# An antibody Fv against a DMP19 domain protein

The surface this antibody covers is mostly helical, with a few adjoining loops, and it mixes acidic side chains with polar and hydrophobic ones. It belongs to a protein from Acidobacteriaceae that contains the C-terminal domain of the DNA mimic DMP19.

Target sequence: MEKSQLDLAAEAVYKKLDEVGGDPTKLPPVLQPVAILYTVQAMIDNGGFRYIFENDFPHTPPYSVFSNAYREIGAQEAANKLDRAVALFPFDHPEMNEEKRNEFMSTLDETSELFTLGDEVCGDESVWQRMEEYVAKHSDVFLQLNN

Starting Fv: VH: EVQLVQSGAEVKKPGASVKVSCKASGYTRNVGYAYWVRQAPGQGLEWIGEIHIKSGRINFNEKFKSRATLTVDTSTSTAYLELSSLRSEDTAVYYCARGGNFEYWGQGTLVTVSS VL: DIQMTQSPSSLSASVGDRVTITCKASQNILKVLAWFQQKPGKAPKGLIRSGSILQSGVPSRFSGSGSGTDFTLTISSLQPEDFATYYCQQDFSAPITFGQGTKVEIK

The predicted pose of the binder on its target:
């Protein structure tokens, strides 16, 4: 099993991410979609939107940072579904209030819209394919990181 | 109600292969990973790998990657683990699990490898 | 790989005791930590997800806390059915890893 160009790019990007204290918004813009989505999509594949909303991230960004990263690689439907899920929170800035966010999550059941939206993004192989295409499109940048 | 039912116990000789099945019923959100974990007698839990039910994506514990095969048959809601080139240290109870936090576990399948 | 270290390896306690088990991750795993209970001859059973969220049907005497690298499982008033082995588990980064287990025995 060979590592893909995406896997190699992600390894290099995460080294750069460590150098900026784990804040992907401080990376060069071309690196940001990989730094964000390689982790975020893996979490969604594992536990849907529950994993995203029940956890805090270092330098907890607005969730629009995640959806903008999806749009940057051309994953418009995933971006839209994430935005719709965020809009279900009955208060502003759910990224900034872990207690209120977790309280709301605890009221949901398995048929709730937030979870059915997440299921549509969970296992969406087109997201991984678009990340691969994105890395290939910018191969000059990503290959230099592996120097 | 969600149930994971595994195939029965196996006795194998070194060098053989074993294939363990895990059939899911009542699982309303048929997404996420099917996980495989083993437990040798008197030992802790060891993750073998996982396969995504929807996408077929596989992640392995590197220890097993060369010998393990994970598959899913979505028409029967059954996941499979095949482990080849068996050794005596592969004697263990093999579990499947489903759910994002290993919420559901199968009953376990004892695989005994002895000469 | 992320190593998960539990403390203690075993403990003896009486019904009604408060029991505390700790789990330390070798690197930051946010709150992506679960706790499991296992009785002899049985599959593990999920207790806590995401560090502190009780699984369905788990009694309220169980609680989880912590984030980052240090996590705690607490049983506020130990019951006869709680004598078992407890495992923590991280699912933040592959490979998924478990703590070595903590056996809770009758004193």
């Amino acid at each position: 099993m060979e590592k893909s160009q995406l896997d190699l790019a992600a390894e290099a990007v995460y080294k750069k991410l460590d150098e900026v204290g784990g804040d992907p918004t401080k990376l060069p813009p071309v690196l940001q979609p990989v730094a964000i989505l390689y982790t975020v999509q893996a979490m969604i594949d594992n536990g849907g939107f529950r994993y995203i909303f029940e956890n805090d991230f270092p330098h907890t960004p607005p969730y629009s940072v995640f959806s903008n990263a999806y749009r940057e690689i051309g994953a418009q439907e995933a971006a839209n579904k994430l935005d719709r899920a965020v809009a279900l929170f009955p208060f502003d800035h759910p990224e900034m209030n872990e207690e209120k966010r977790n309280e709301f999550m605890s009221t949901l059941d398995e048929t709730s819209e937030l979870f059915t939206l997440g299921d549509e993004v969970c296992g969406d192989e087109s997201v991984w394919q678009r990340m691969e295409e994105y890395v290939a499109k910018h191969s000059d940048v990503f290959l230099q990181l592996n120097n | 109600e969600v149930q994971l039912v595994q195939s029965g116990a196996e006795v194998k000789k070194p060098g053989a292969s074993v294939k363990v099945s895990c059939k899911a019923s009542g699982y309303t959100r048929n997404v996420g990973y099917a996980y495989w974990v083993r437990q040798a007698p008197g030992q802790g839990l060891e993750w073998i790998g996982e396969i995504h039910i929807k996408s077929g994506r596989i992640n392995f514990n590197e220890k097993f990657k060369s010998r393990a095969t994970l598959t899913v048959d979505t028409s029967t809601s059954t996941a499979y683990l095949e482990l080849s080139s068996l050794r005596s240290e592969d004697t263990a109870v093999y579990y499947c699990a489903r759910g994002g936090n290993f919420e559901y576990w199968g009953q376990g399948t004892l695989v005994t490898v002895s000469s | 790989d992320i190593q998960m270290t539990q403390s203690p390896s075993s403990l003896s306690a009486s019904v009604g005791d408060r029991v505390t088990i700790t789990c330390k991750a070798s690197q930051n795993i946010l709150k992506v930590l679960a706790w499991f209970q296992q009785k002899p001859g049985k599959a593990p059973k999920g207790l806590i997800r995401s560090g502190s969220i009780l699984q369905s049907g788990v009694p309220s005497r169980f609680s989880g806390s912590g984030s980052g690298t240090d996590f705690t499982l607490t049983i506020s008033s130990l019951q006869p059915e709680d004598f078992a082995t407890y495992y923590c588990q991280q699912d933040f980064s592959a490979p998924i890893t478990f703590g070595q287990g903590t056996k809770v025995e009758i004193k």

The structures are computed, as is every judgment of whether a change helps, harms or preserves binding; nothing is measured. Numbering runs sequentially along each chain, rather than by an antibody scheme, and heavy and light denote the binder's chains. Each variant is compared with its parent, the best design up to that point.

## 1. Light I53L

Light Ile53, in CDR-L2, rests against target Glu54. With leucine in its place, predicted binding is stronger than for the starting design. Leucine keeps the Glu54 contact and also reaches target Asn102, probably because branching farther from the backbone suits the available space. This variant becomes the parent.

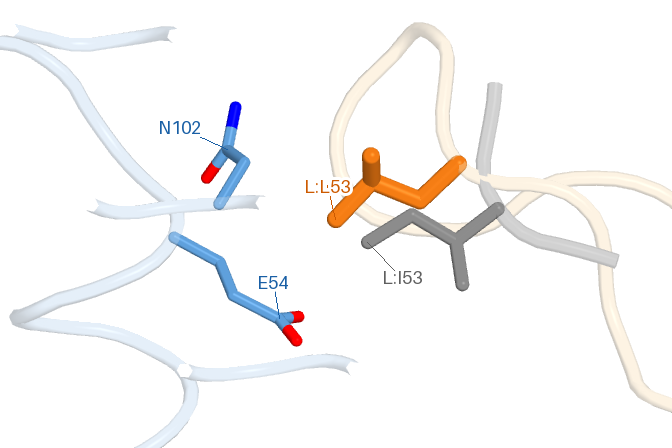
Light I53L beside target Glu54 and Asn102, with the old side chain gray, the new one orange and target residues blue. In every panel, a dashed line is a polar contact in that particular model; the text counts only contacts that most of the models share.

## 2. Heavy Y33M

Heavy Tyr33, in CDR-H1, lies against target Asp45 and Asn46. The Y33M variant is predicted to lose affinity. Methionine only grazes those residues, and heavy Arg29 loses its packing against target Glu110. A flexible chain seems a poor substitute for the ring's broad, rigid face, and tyrosine stays.

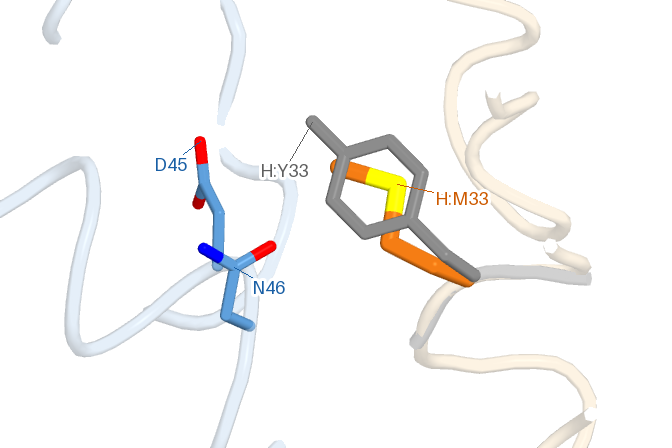
Heavy Y33M with target Asp45 and Asn46.

## 3. Light L53K

Light Leu53 touches target Glu54 and Asn102. For the change to lysine, the computed verdict is much weaker binding. Lysine keeps the Asn102 contact but leaves Glu54, forming no salt bridge despite the opposite charges. The position appears to want hydrophobic contact with the glutamate's carbon chain, so leucine remains.

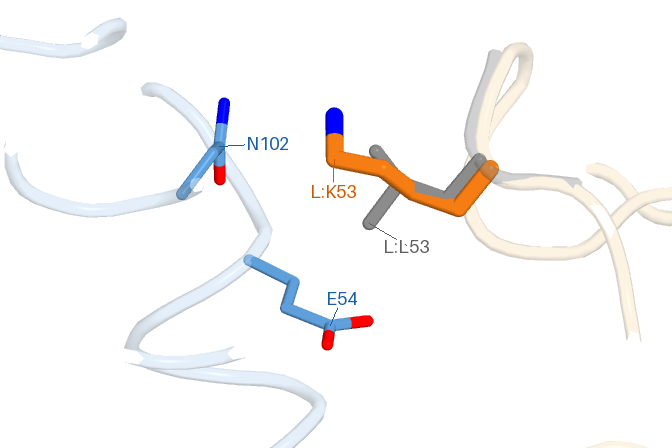
Light L53K with target Glu54 and Asn102.

## 4. Heavy N101G

Heavy Asn101, in CDR-H3, lies against target Tyr51 and hydrogen-bonds to it through both side chain and backbone. Putting glycine here gives a binder predicted to be tighter than the parent. Only the backbone bond survives, while heavy Thr28 gains contact with target Glu110. The contacts do not readily explain the gain, though glycine may let the loop settle with less strain. The change is carried forward.

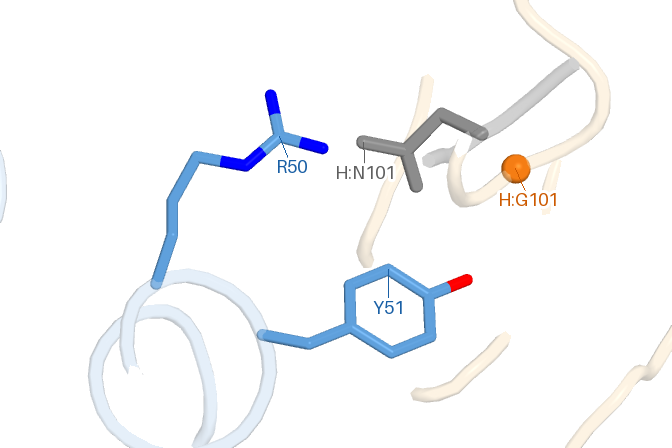
Heavy N101G with target Arg50 and Tyr51.

## 5. Light F92G

Light Phe92, in CDR-L3, leans on target Thr39. The F92G variant is modelled as a far weaker binder than the parent. Glycine makes no lasting contact with the target. Removing the ring presumably uncovers a hydrophobic contact surface and may also loosen the loop, so phenylalanine is kept.

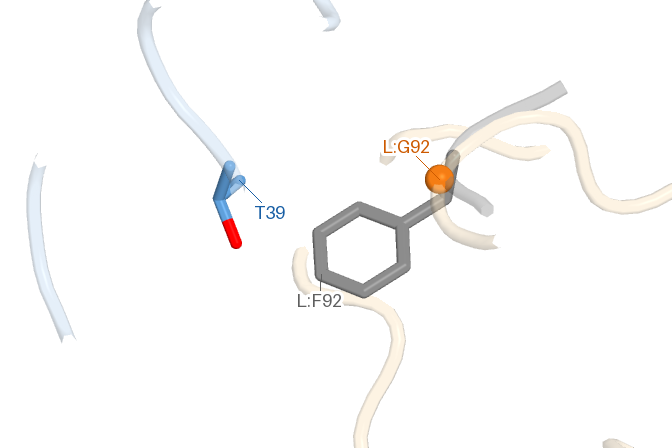
Light F92G with target Thr39.

## 6. Heavy H52M

Heavy His52, in CDR-H2, hydrogen-bonds to the backbone of target Asp45 and sits against Asp45, Cys122 and Gly123. With methionine in place, binding is predicted to be stronger than for the parent.

Methionine retains the packing with Asp45 and Gly123, but neither the hydrogen bond nor the Cys122 contact. Heavy Lys54 takes over from heavy Ser55 in touching target Gly123, Ser55 gains a hydrogen bond to target Glu125, and heavy Thr28 leaves target Glu110. A pliable nonpolar side chain may let the rest of CDR-H2 seat better. This is the new parent.

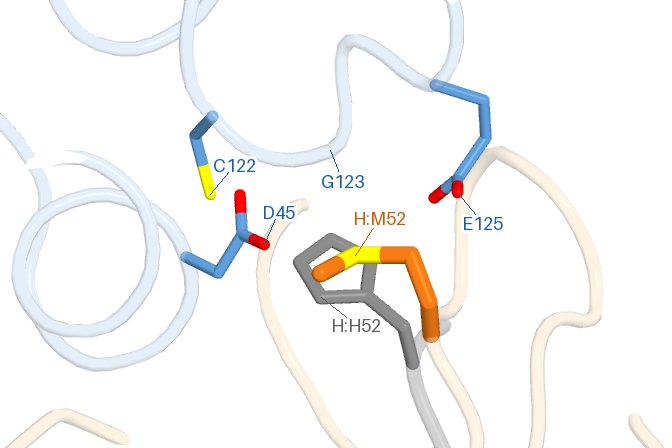
Heavy H52M with target Asp45, Cys122, Gly123 and Glu125.

## 7. Heavy Y33D

Here aspartate replaces heavy Tyr33, the ring covering target Asp45 and Asn46. The variant is expected to lose a great deal of affinity. Aspartate hardly reaches either residue; heavy Lys54 also loses target Gly123, and heavy Gly101 its backbone bond to target Tyr51. As with methionine, the ring's packing is gone, and a negative charge near Asp45 probably adds to the cost. Tyrosine stays.

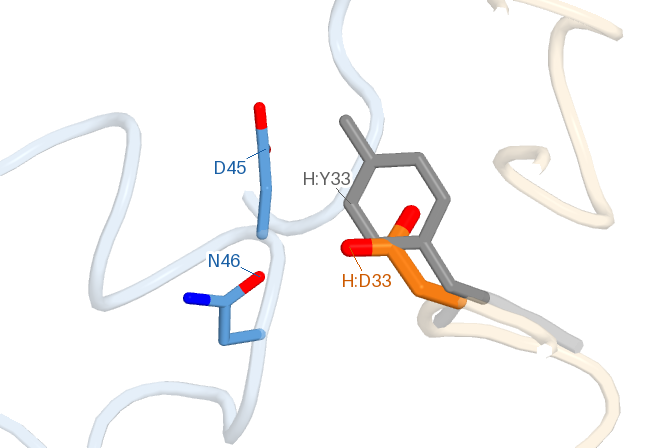
Heavy Y33D with target Asp45 and Asn46.

## 8. Heavy V31M

Heavy Val31, in CDR-H1, contacts target Asp119. For V31M, the computed binding is essentially unchanged. Methionine keeps Asp119 and extends to target Cys122, but the added contact may only repay the cost of ordering a longer side chain. The parent keeps valine.

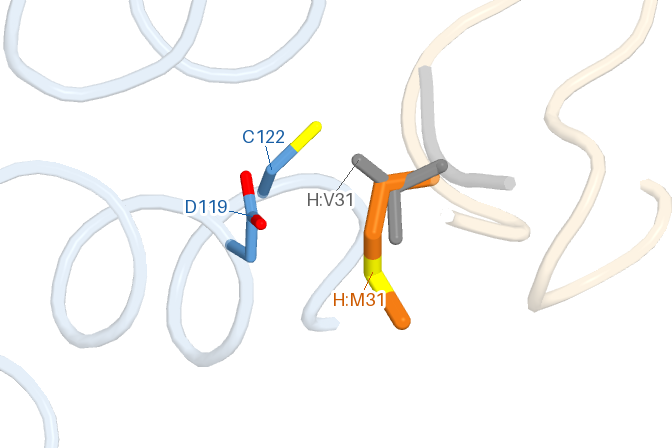
Heavy V31M with target Asp119 and Cys122.

## 9. Heavy G100N

Heavy Gly100, in CDR-H3, makes a backbone-to-backbone hydrogen bond with target Asn46. Asparagine here gives a binder predicted to be looser than the parent. The new side chain meets target Gly47, Arg50 and Tyr51, but the backbone bond disappears, as does the bond from heavy Tyr35 to Asn46. Making room for a side chain probably displaces the loop, and the change is dropped.

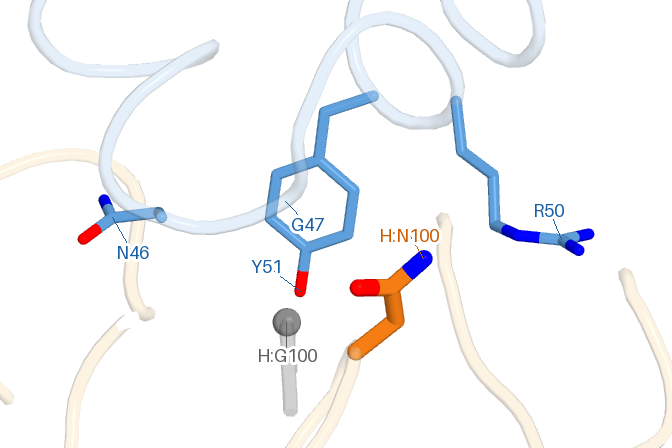
Heavy G100N with target Asn46, Gly47, Arg50 and Tyr51.

## 10. Heavy Y27N

Heavy Tyr27, in CDR-H1, just brushes target Glu110. The Y27N variant is about equal to the parent in predicted binding. Asparagine lies against Glu110 and hydrogen-bonds to it, but at the rim of the site such a bond probably does little more than replace one with water. The parent stands.

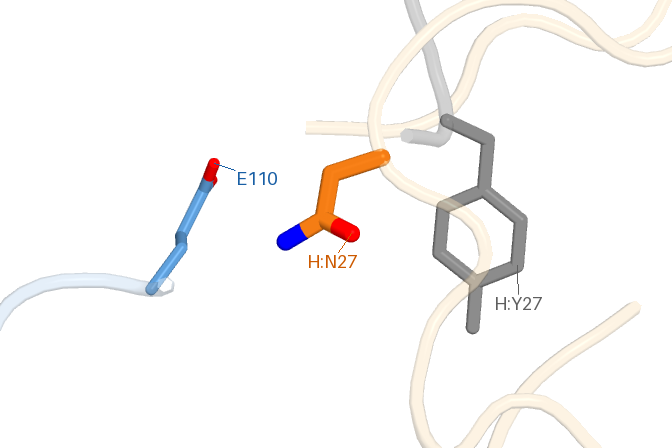
Heavy Y27N with target Glu110.

## 11. Light L30K

Light Leu30, in CDR-L1, nestles against target Met43, Phe57 and Pro58. With lysine there, modelled binding is weaker than for the parent. Lysine holds only Phe57, although neighboring light Lys31 picks up target Asp56. This hydrophobic patch likely prefers a branched nonpolar side chain to a charged one, so leucine is retained.

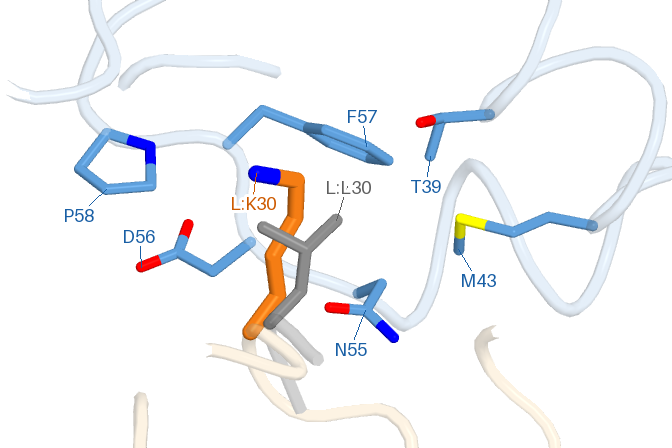
Light L30K with target Thr39, Met43, Asn55, Asp56, Phe57 and Pro58.

## 12. Heavy R29H

Heavy Arg29, in CDR-H1, touches target Glu110 and forms a salt bridge with target Asp119. The R29H variant is predicted to keep roughly the parent's affinity. Histidine gives up Glu110 but sits against Asp119 and hydrogen-bonds to it; elsewhere, heavy Lys65 loses target Met1. A hydrogen bond apparently serves about as well as the ion pair. With no gain, arginine stays.

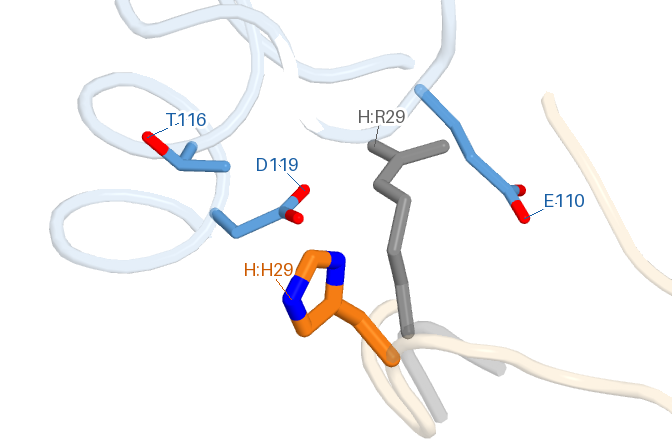
Heavy R29H with target Glu110, Thr116 and Asp119.

## 13. Heavy G99E

Heavy Gly99, at the start of CDR-H3, has only a glancing contact with target Asn46. For glutamate here, the prediction is little change in binding. The new residue is just as marginal to Asn46, which suggests its side chain is accommodated away from the target. The change is not adopted.

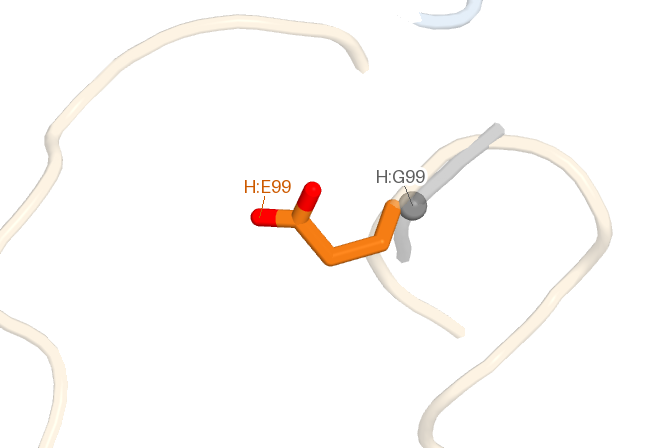
Heavy G99E, with no target residue close enough to be drawn.

## 14. Heavy Y35F

Heavy Tyr35, assigned to CDR-H1, hydrogen-bonds to target Asn46. Phenylalanine, which lacks the hydroxyl, gives a binder predicted to be about as tight as the parent. The bond is gone and the ring scarcely meets Asn46. That bond therefore seems to contribute little, and its loss alone is unlikely to explain G100N. The parent keeps tyrosine.

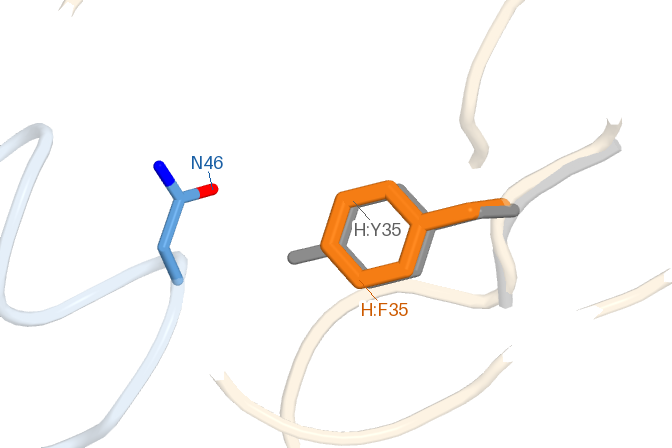
Heavy Y35F with target Asn46.

## 15. Heavy E50R

Heavy Glu50, in CDR-H2, sits at the very limit of contact with target Asn46. The E50R variant shows no real difference from the parent in computed binding. Arginine gains a hydrogen bond to Asn46, perhaps offset by the cost of stripping water from its charged group. Glutamate is kept.

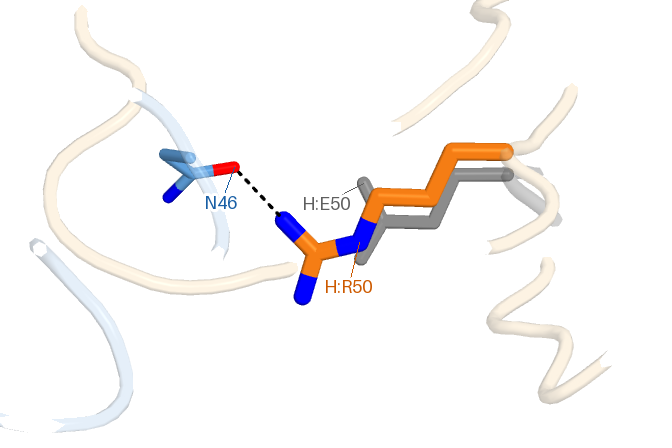
Heavy E50R with target Asn46.

## 16. Light D91W

Light Asp91, in CDR-L3, makes a backbone hydrogen bond to target Asn46, and both touches and hydrogen-bonds to target Tyr51. With tryptophan in place, predicted binding is weaker than for the parent. The indole lies against Asn46 and Tyr51, but the bonds to both are lost. Heavy Gly100 gains a backbone bond to Tyr51, and heavy Lys65 loses target Met1. Bulk seems unable to replace well-placed polar contacts here, so aspartate remains.

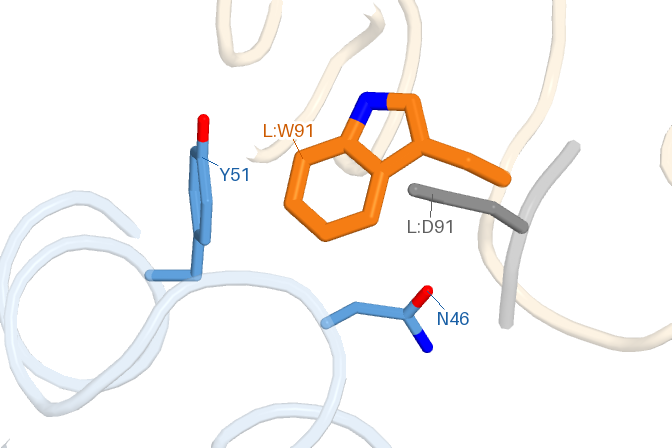
Light D91W with target Asn46 and Tyr51.

## 17. Heavy G100D

Aspartate now replaces heavy Gly100, whose backbone bonds to that of target Asn46. The variant is predicted to lose much of its affinity. Aspartate contacts target Arg50 and Tyr51 and forms a salt bridge with Arg50, while heavy Met52 gains target Cys122. Yet, as with asparagine, both the backbone bond and heavy Tyr35's bond to Asn46 vanish. The loop again seems displaced, and burying a charge may deepen the penalty. Glycine stays.

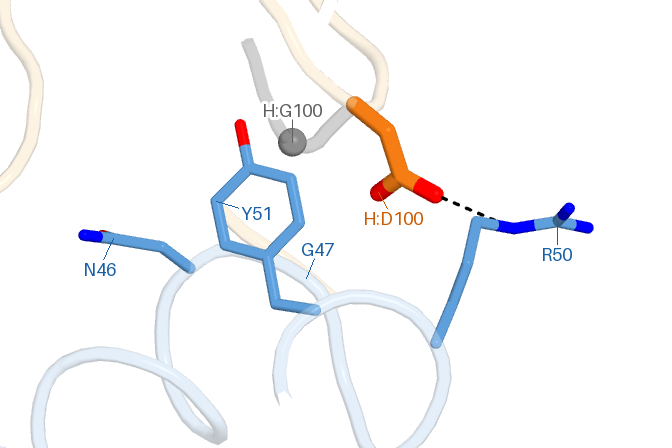
Heavy G100D with target Asn46, Gly47, Arg50 and Tyr51.

## The resulting design

The best design carries light I53L, heavy N101G and heavy H52M. It is predicted to bind far better than the starting Fv, and its interface is modelled with confidence.

Final Fv: VH: EVQLVQSGAEVKKPGASVKVSCKASGYTRNVGYAYWVRQAPGQGLEWIGEIMIKSGRINFNEKFKSRATLTVDTSTSTAYLELSSLRSEDTAVYYCARGGGFEYWGQGTLVTVSS VL: DIQMTQSPSSLSASVGDRVTITCKASQNILKVLAWFQQKPGKAPKGLIRSGSLLQSGVPSRFSGSGSGTDFTLTISSLQPEDFATYYCQQDFSAPITFGQGTKVEIK

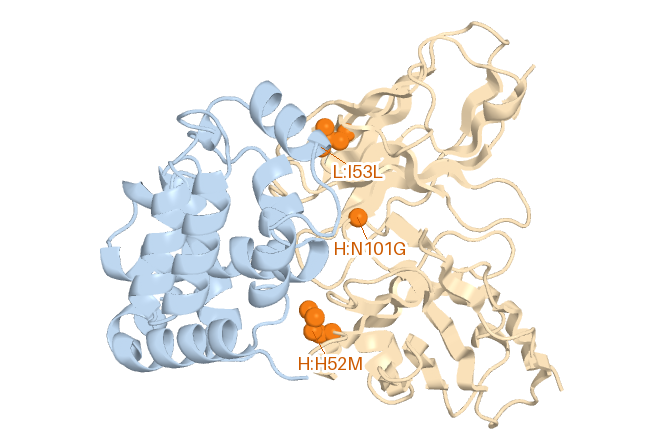
The whole final complex, with the target pale blue, the binder pale orange and the side chains that differ from the start as orange spheres.

## What this target wants

The predictions favor a close fit around target Asp45, Asn46 and Tyr51. That means a tyrosine ring at heavy 33, a flexible nonpolar methionine at heavy 52 and a small hydrogen-bonding aspartate at light 91. Glycines at heavy 100 and 101 let the CDR-H3 backbone itself engage the target.

Around this center they favor hydrophobic side chains: light Leu30 on target Met43, Phe57 and Pro58, light Phe92 on target Thr39, and light Leu53 on target Glu54. Heavy Arg57 and light Lys31 and Arg49 form salt bridges with target acids, and heavy Glu103 with target Arg50, though their importance is untested. Heavy 27, 29, 31, 35, 50 and 99 each tolerate the substitution tried, without predicted gain.

The models argue against lysine at light 30 or 53, removing the rings at heavy 33 or light 92, tryptophan at light 91, and adding a side chain at heavy 100. Acidic as the surface is, they favor fit over extra charge, and a new hydrogen bond or salt bridge is no assurance of better predicted binding.